# Tuning a minibinder against a Spirosoma PqqD family protein

Our target is a PqqD family protein from Spirosoma.

Target sequence: MIVNQYIISPAIVCENFDNEVIIVNMSRGHYYSLRDASFTIWQGLAAGLSPENLLAYLTTTYTVEENALHQPLRYFLDQLAMEGLIIEGTPAQVDTLPAPENRQAFTSPTLEIYTDMADLLALDPIHDVSPVEGWPIKK

Starting minibinder: GPITMRITEEEDGDYIIDLLEAEYEGRKVKRPLKRPKNYDAWIEVIPMFLLMVLRLKIQARREKQ

Backbone model:
């Protein structure tokens, strides 16, 4: 399948924690961690870069030749798409990404997939809320 | 259950700082959220706690491998 542009699926929730992205796909009950090159690729996708522009960006970020990036990048994007984390679409805008000070050693991107989200139902969370308003409750 | 979650809020001018804290199996994470006073934090707080807890679970899984 040839896909020229991706967007981050609107059905997922994610956040950066230092140099790691944690992602949840509620419809599948899966959660994910992206580190190293996977983190960098995700930042590019979130900024609206196409696969072609991602390839170019990776060659400026890592000490690696473009020819060595083509297959690992395509494979990783296919994994993200299979998990429903990215979908075909045109980004609303393309943001500027920071230029790295030094190029880093390249490690092929990996998708860490976790499927044990149901264990959260067995946990007993405790929280302390300071505002006057309580938590919203849906009926 | 082994998880603890806490929110502490402080005013900072026209903003509120929500300090979200979670602990799981001795692992702790803190995340500040800055929002305007007139913004409902509920929409952001629940997803953030979920992500924080899942990150702690991932860390626990890595240490057992």
């Amino acid at each position: 399948m040839i896909v020229n542009q991706y967007i981050i699926s609107p059905a997922i929730v994610c956040e950066n924690f230092d140099n790691e992205v944690i992602i949840v796909n509620m419809s599948r009950g899966h959660y994910y961690s992206l580190r190293d090159a996977s983190f960098t690729i995700w930042q590019g996708l979130a900024a609206g870069l196409s696969p072609e522009n991602l390839l170019a960006y990776l060659t400026t970020t890592y000490t690696v030749e473009e020819n060595a990036l083509h297959q690992p990048l395509r494979y990783f994007l296919d994994q993200l798409a299979m998990e429903g984390l990215i979908i075909e679409g045109t980004p609303a805008q393309v943001d500027t990404l920071p230029a790295p000070e030094n190029r880093q050693a390249f490690t092929s991107p990996t998708l860490e997939i976790y499927t044990d989200m149901a264990d959260l139902l067995a946990l007993d969370p405790i929280h302390d809320v300071s505002p006057v308003e309580g938590w919203p409750i849906k009926k | 259950g082994p998880i603890t979650m806490r929110i502490t809020e402080e005013e900072d001018g026209d903003y509120i700082i929500d300090l979200l804290e979670a602990e799981y199996e001795g692992r702790k994470v803190k995340r500040p959220l800055k929002r305007p006073k007139n913004y409902d934090a509920w929409i952001e707080v629940i997803p953030m706690f979920l992500l924080m807890v899942l990150r702690l679970k991932i860390q626990a899984r890595r240490e057992k491998q």

Every structure and outcome here is a computer prediction, and nothing has been measured in the lab.

## Step 1: M5V and M48H

We begin with binder M5, which grazes target I126 and D128, and helix residue M48, which rests against target E15. The predicted verdict on M5V with M48H: strongly detrimental.

V5 meets target W135 and H48 hydrogen-bonds to E15, while binder G1 loses its backbone hydrogen bond to D124. We can't tell which mutation costs more, and we keep the starting design.

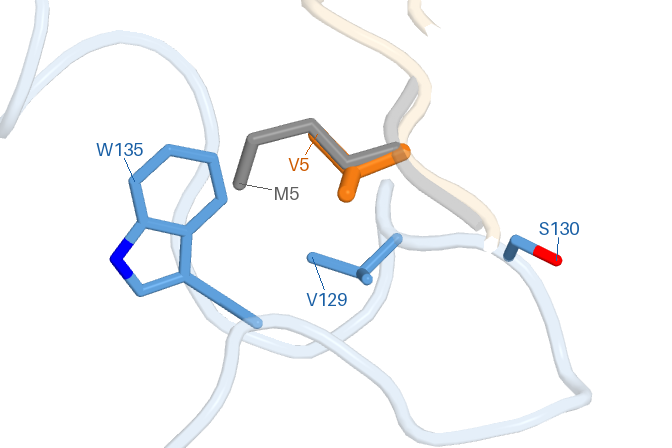
M5V near target V129, S130 and W135, with the old side chain gray, the new one orange and target residues blue. Dashes in these pictures mark polar contacts in a single prediction; the discussion ignores those that don't recur across predictions.

## Step 2: M5F, L51I and K57S

Alongside M5F, we try L51I and K57S on the helix. Binder L51 nestles among target V13, C14, E15, F17, I22 and V24, and K57 touches L120. With these mutations, predicted binding weakens sharply.

No reliable placement emerges, so we have no contacts to read. Isoleucine's earlier branch may fit leucine's niche poorly, but that is a guess.

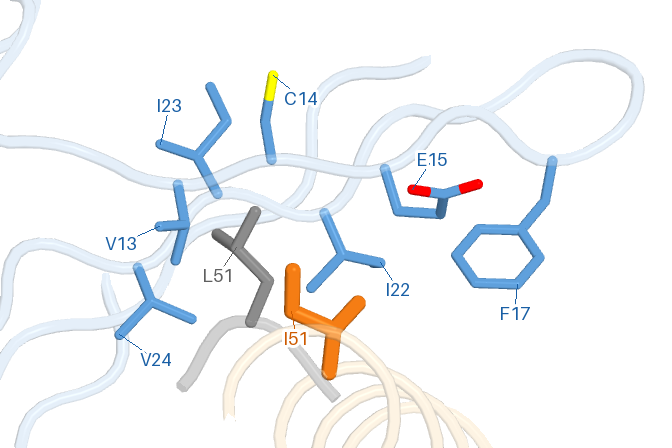
L51I among target V13, C14, E15, F17, I22, I23 and V24.

## Step 3: R6K, L54A and R55Y

Binder R6 has no lasting contact. L54 touches target Y31 and M117, while R55 lies against F17 and I22 and forms salt bridges with D18 and E20. As a variant of the running best, R6K with L54A and R55Y is predicted to be a stronger binder.

K6 reaches target D128, A54 retains Y31, and Y55 keeps F17 and I22 without the salt bridges. Perhaps a ring suits that hydrophobic patch, or alanine lets the helix settle. All three go into the new running best.

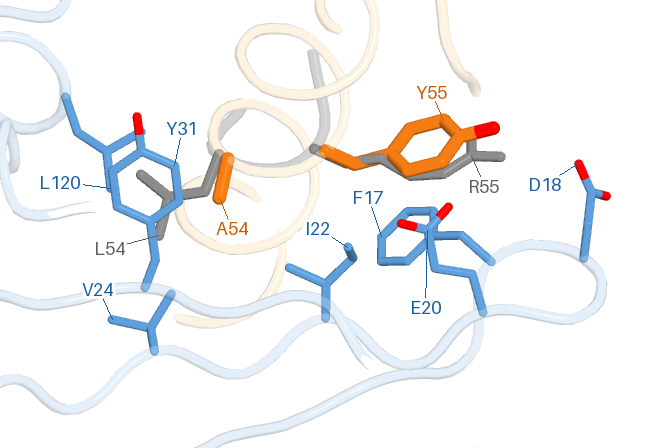
R55Y and L54A beside target F17, D18, E20, I22, V24, Y31 and L120.

## Step 4: I3V, M5K and V53T

Binder I3, M5 and V53 touch target L123, I126 and L120, respectively. If we introduce I3V, M5K and V53T, the target should find a much looser partner, by this prediction.

V3 and K5 lose their partners, and T53 moves to target M117. The binder shifts, pulling its V29 and R31 off F17. Weakening three hydrophobic contacts at once may be too much, and we discard the set.

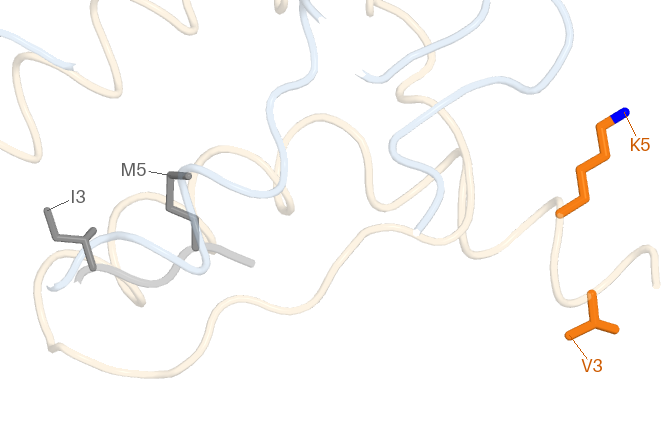
M5K and I3V, with no target residue near enough to draw.

## Step 5: M5K, I7A and T8I

All three sit on the binder's first strand, where M5 touches target I126 and neither I7 nor T8 has a regular partner. The likely effect is that binding gets much weaker.

None of the new side chains holds the target, and binder R31 loses F17 and its hydrogen bond to the N16 backbone. M5K, shared with the previous step, becomes a suspect.

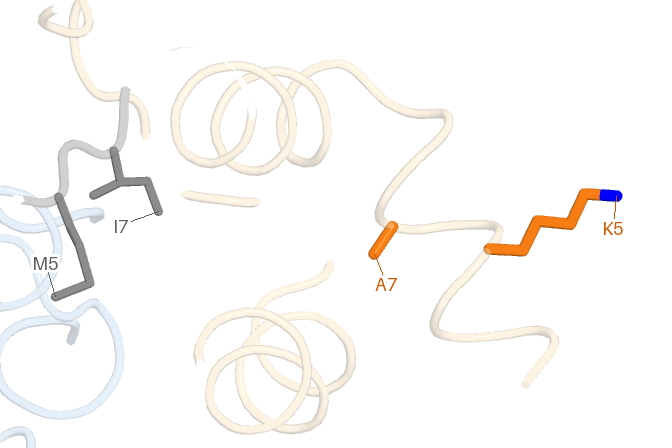
M5K and I7A, with no target residue within drawing range.

## Step 6: M5K and R61K

Now we pair M5K with R61K. Binder R61, on the helix, leans on target Y114 and forms a salt bridge with D116. For this pair, the computed verdict is heavily detrimental.

K61 preserves both interactions, but K5 loses I126, and the binder again slips away from N16 and F17. The repetition suggests that a charge is unwelcome at position 5, though M5K is never tested alone.

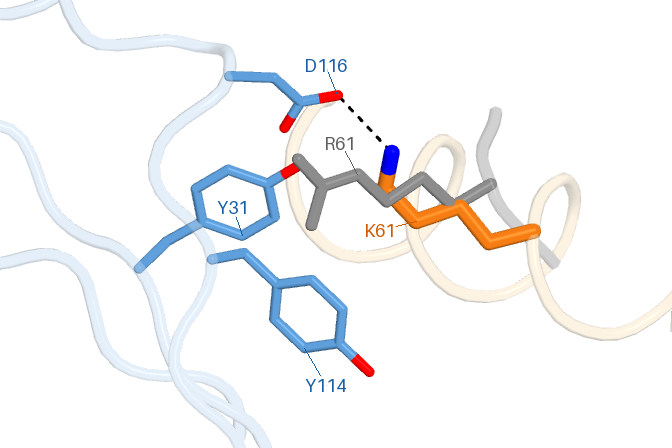
R61K beside target Y31, Y114 and D116.

## Step 7: R31S and R35K

On the binder's third strand, R31 hydrogen-bonds to the target's N16 backbone and touches F17, while the binder's R35 touches W135. With R31S and R35K, modelled binding weakens.

Both positions lose contact, and the binder moves. Serine is probably too short to do arginine's job at 31. The running best stands.

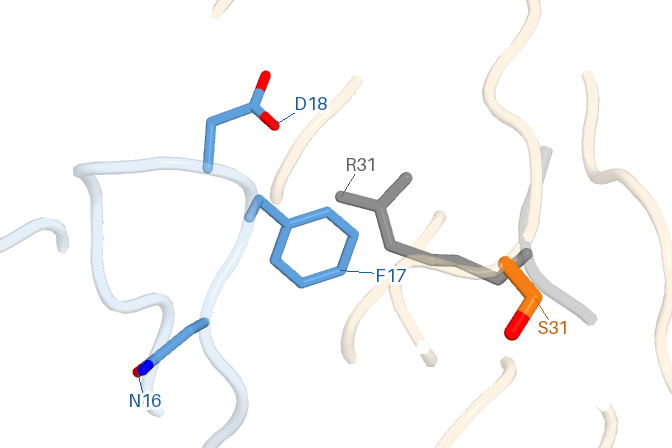
R31S near target N16, F17 and D18.

## Step 8: M5K, K57Y and R62T

Binder M5 touches target I126, and K57 touches L120. R62 forms salt bridges with E20 and E112, hydrogen-bonds to S33, and lies against the target's R35 despite their like charges. This variant of the running best is predicted to be a far weaker binder.

Its position on the target is uncertain. Threonine is unlikely to sustain that polar network, but M5K is present too, which muddies the explanation.

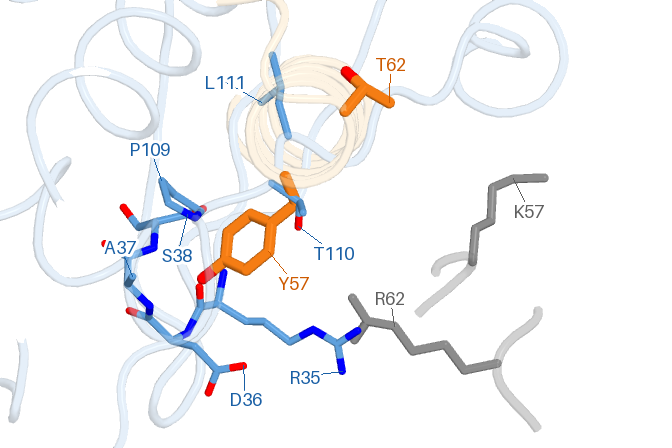
K57Y and R62T laid onto the earlier pose, with target R35, D36, A37, S38, P109, T110 and L111.

## Step 9: R35Y and P47I

Binder R35 touches target W135, and helix residue P47 touches V13. If R35Y and P47I are built in, the target is predicted to find a tighter partner.

Y35 has no stable contact, while I47 stays on V13. Binder L50 gains V24, and K57 gains a salt bridge with D119. Replacing proline may steady the helix while keeping a hydrophobic contact, though we can't separate the two mutations. Both join the running best.

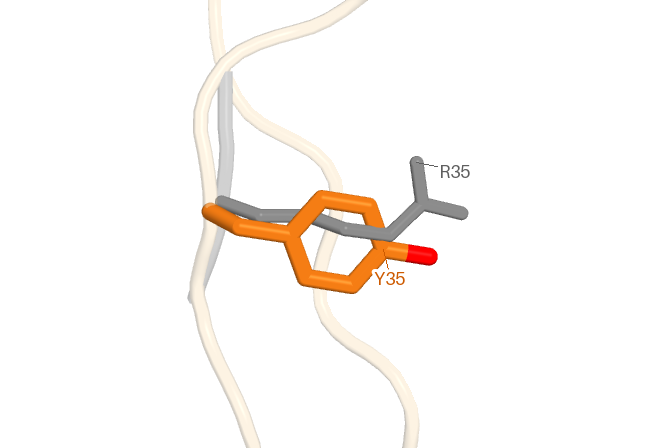
R35Y, with no target residue close enough to appear.

## Step 10: T8I and R31K

Binder T8 has no regular partner. R31 now touches target E15 and F17, with a salt bridge to E15 and a hydrogen bond to the N16 backbone. The likely effect of T8I and R31K is that binding gets neither stronger nor weaker.

K31 reproduces all those interactions, and I8 stays unengaged. A long, positive side chain seems sufficient at 31. With no gain, we keep the running best.

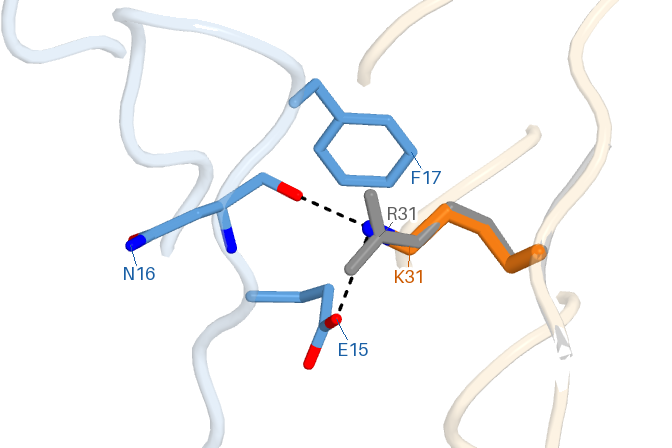
R31K beside target E15, N16 and F17.

## Step 11: M48K and I58Y

Back on the helix, M48 rests against target E15, and I58 against Y31 and Y114. The prediction for M48K with I58Y comes back severely detrimental.

K48 makes a salt bridge with E15, and Y58 reaches I22 and S33, keeping Y114 but leaving Y31. Meanwhile the binder shifts and its L51 loses F17. The bulky ring may displace the helix. Notice that a new salt bridge doesn't guarantee a better design.

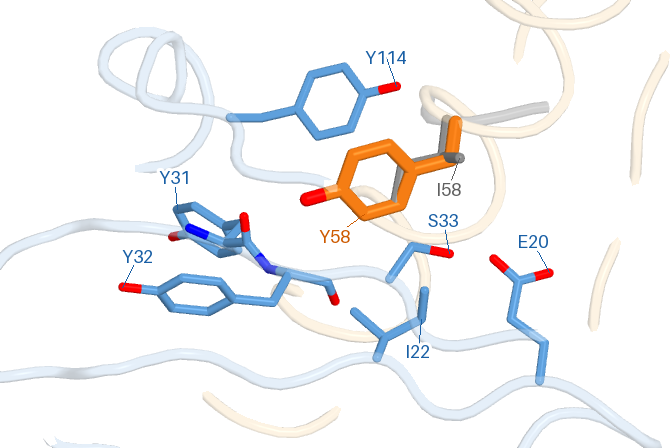
I58Y among target E20, I22, Y31, Y32, S33 and Y114.

## Step 12: P2K, I3V and R61K

In the binder's opening loop, P2 has no lasting contact and I3 just brushes target S130. R61 holds Y114 and D116. With these three mutations, computed binding falls steeply.

K61 keeps both partners, and neither K2 nor V3 engages the target. The contacts don't explain this loss.

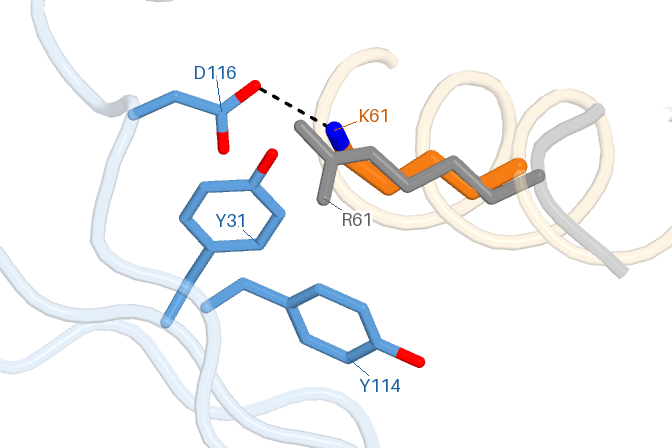
R61K next to target Y31, Y114 and D116.

## Step 13: M48A, L51Q and K57Y

Binder M48 touches target E15, L51 fills the patch running from V13 to V24, and K57 holds D119 and L120. As a variant of the running best, this trio is expected to bind much more weakly.

A48 loses contact. Q51 hydrogen-bonds to the C14 backbone but touches only C14 and F17, while Y57 moves to D116 and M117 as the binder shifts. A polar amide plausibly makes a poor substitute for leucine in that largely hydrophobic patch.

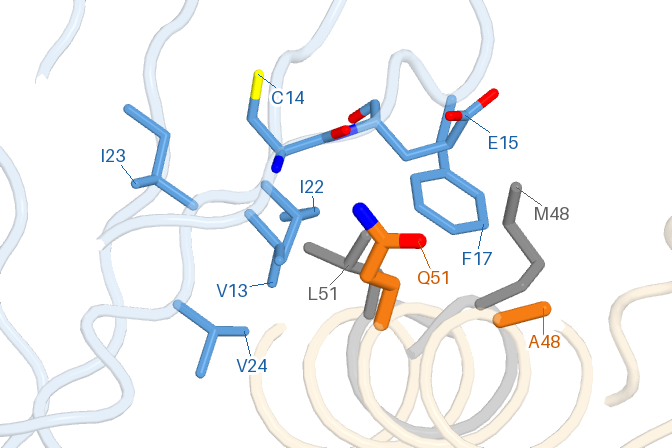
L51Q and M48A with target V13, C14, E15, F17, I22, I23 and V24.

## Step 14: L51M, Y55L and R61M

Here we change L51 in that same patch, Y55 against target F17 and I22, and R61 at Y114 and D116. If the binder carries L51M, Y55L and R61M, the target is expected to find it a looser partner.

In the shifted complex, M51 loses I22, I23 and V24, while L55 keeps both partners. M61 retains Y114 but cannot form the D116 salt bridge, which may account for part of the decline.

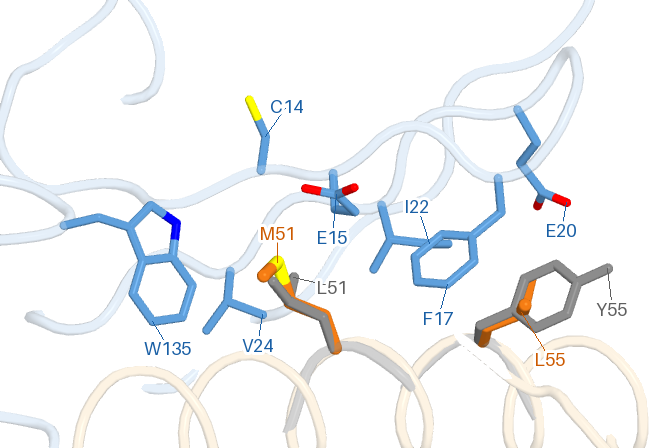
L51M and Y55L near target C14, E15, F17, E20, I22, V24 and W135.

## Step 15: R31S, I46L and R61N

Binder R31 holds target E15, N16 and F17, I46 has no regular partner, and R61 holds Y114 and D116. The likely effect is that binding gets far weaker.

S31 and L46 make no lasting contacts, and N61 only skims Y114. The binder moves, and its K57 pairs with D116. Losing two long, positive anchors is a reasonable explanation.

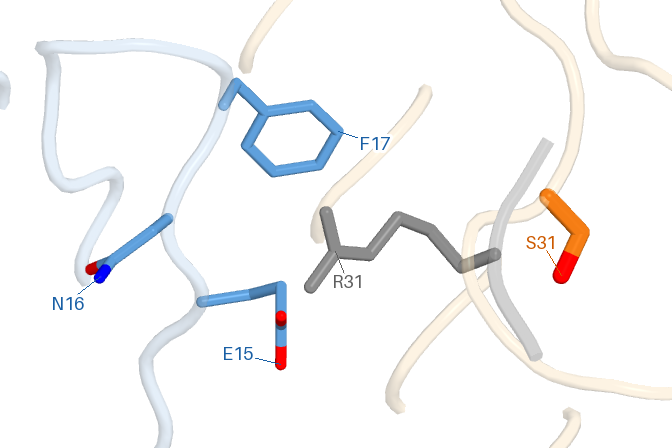
R31S near target E15, N16 and F17.

## Step 16: I46L, V53T and R61K

Binder I46 is unengaged, V53 touches target L120, and R61 has its usual partners, Y114 and D116. The predicted verdict on this variant: inconsequential.

T53 and K61 keep those contacts, and L46 adds none. So V53T and R61K can be tolerated, which points toward their companions in the earlier losses. The running best is unchanged.

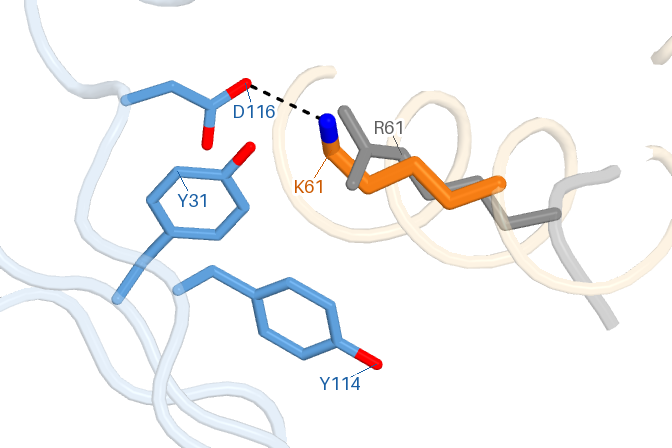
R61K alongside target Y31, Y114 and D116.

## Step 17: V45I, K57E and R61N

Binder V45 has no steady partner. K57 pairs with target D119 and touches L120, while R61 pairs with D116 and touches Y114. With V45I, K57E and R61N, predicted binding drops sharply.

I45 stays unengaged, E57 lands near the like-charged D116, and N61 makes only glancing contacts. The binder shifts, and its R31 loses the N16 hydrogen bond. This acidic stretch probably disfavors trading two positive charges for a negative one.

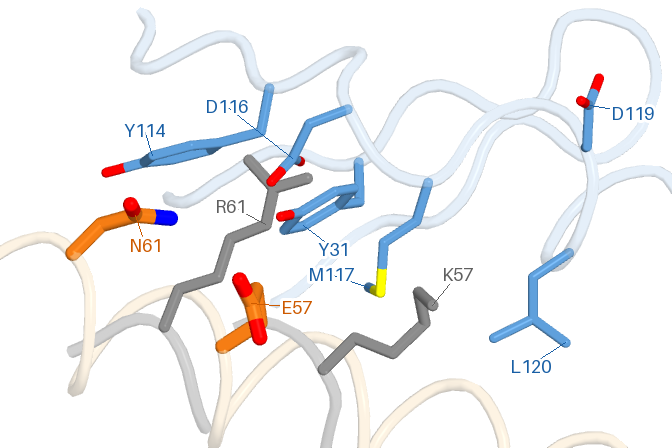
K57E and R61N with target Y31, Y114, D116, M117, D119 and L120.

## Step 18: M52H and R62I

Binder M52 touches target F17, and R62 links E20, S33 and E112. Set against the running best, M52H with R62I is modelled as a much weaker binder.

H52 stays on F17, but I62 merely grazes the target's R35. The vanished salt bridges and hydrogen bond are the likelier cause, even though a nearby like charge goes with them.

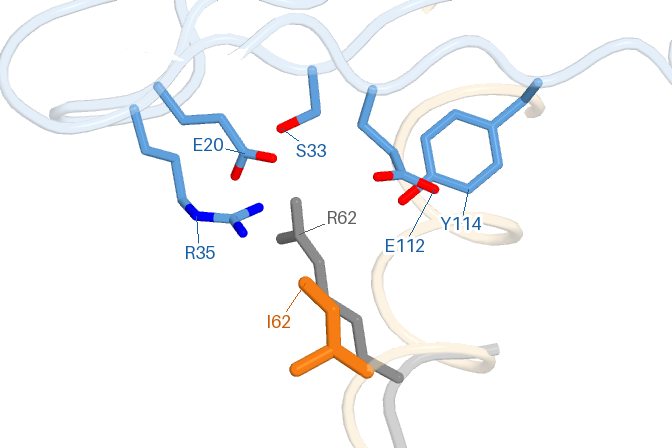
R62I near target E20, S33, R35, E112 and Y114.

## Step 19: L51M and I58L

Binder L51 occupies its hydrophobic patch, and I58 touches target Y31 and Y114. If we make L51M and I58L, the target should find an essentially unchanged partner, according to the prediction.

The binder shifts, but M51 retains every neighbor except I23, and L58 keeps Y114. Similar-sized hydrophobic residues seem acceptable here, so L51M alone probably doesn't explain step 14. We keep the running best.

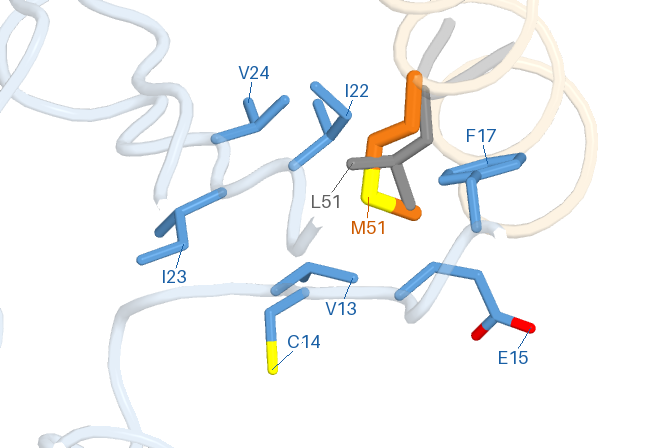
L51M among target V13, C14, E15, F17, I22, I23 and V24.

## What this target wants

The overall best comes from step 9 and carries R6K, R35Y, P47I, L54A and R55Y. It has a confidently modelled interface and is predicted to bind far better than the start.

Final sequence: GPITMKITEEEDGDYIIDLLEAEYEGRKVKRPLKYPKNYDAWIEVIIMFLLMVAYLKIQARREKQ

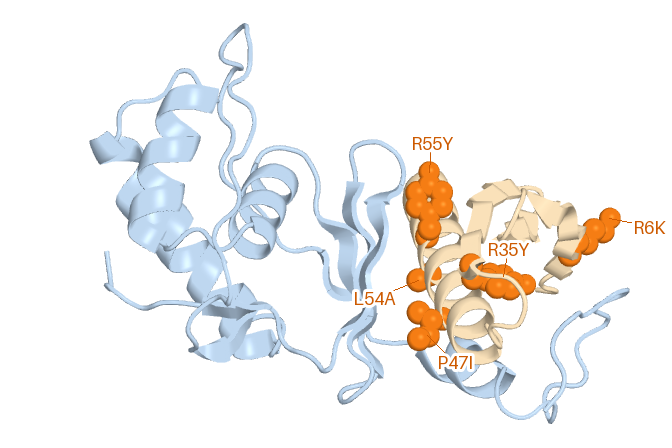
The final complex, with the target pale blue, the binder pale orange and the mutated side chains as orange spheres.

The predictions favor a helix with a hydrophobic face. At its heart, binder position 51 takes leucine or methionine against target V13, F17, I22 and V24. Around it, the best design places I47 on V13, L50 on V24 and L120, a small A54 on Y31, and Y55 on F17 and I22. Position 58 suits isoleucine or leucine beside Y114.

Around that face, they favor long, positive side chains: arginine or lysine at binder 31 for target E15 and the N16 backbone, either one at 61 for D116, and arginine at 62 for E20, S33 and E112. Binder K57 is worth keeping, although its D119 salt bridge appears dispensable.

They also favor leaving binder M5, which finishes against target W135, and M48 alone, since every variant changing either fares far worse. The substitutions to avoid are a polar residue at 51, a bulky ring at 58, an acid at 57, and short or uncharged residues at 31, 61 and 62. Each of these warnings is an inference from mutations made together.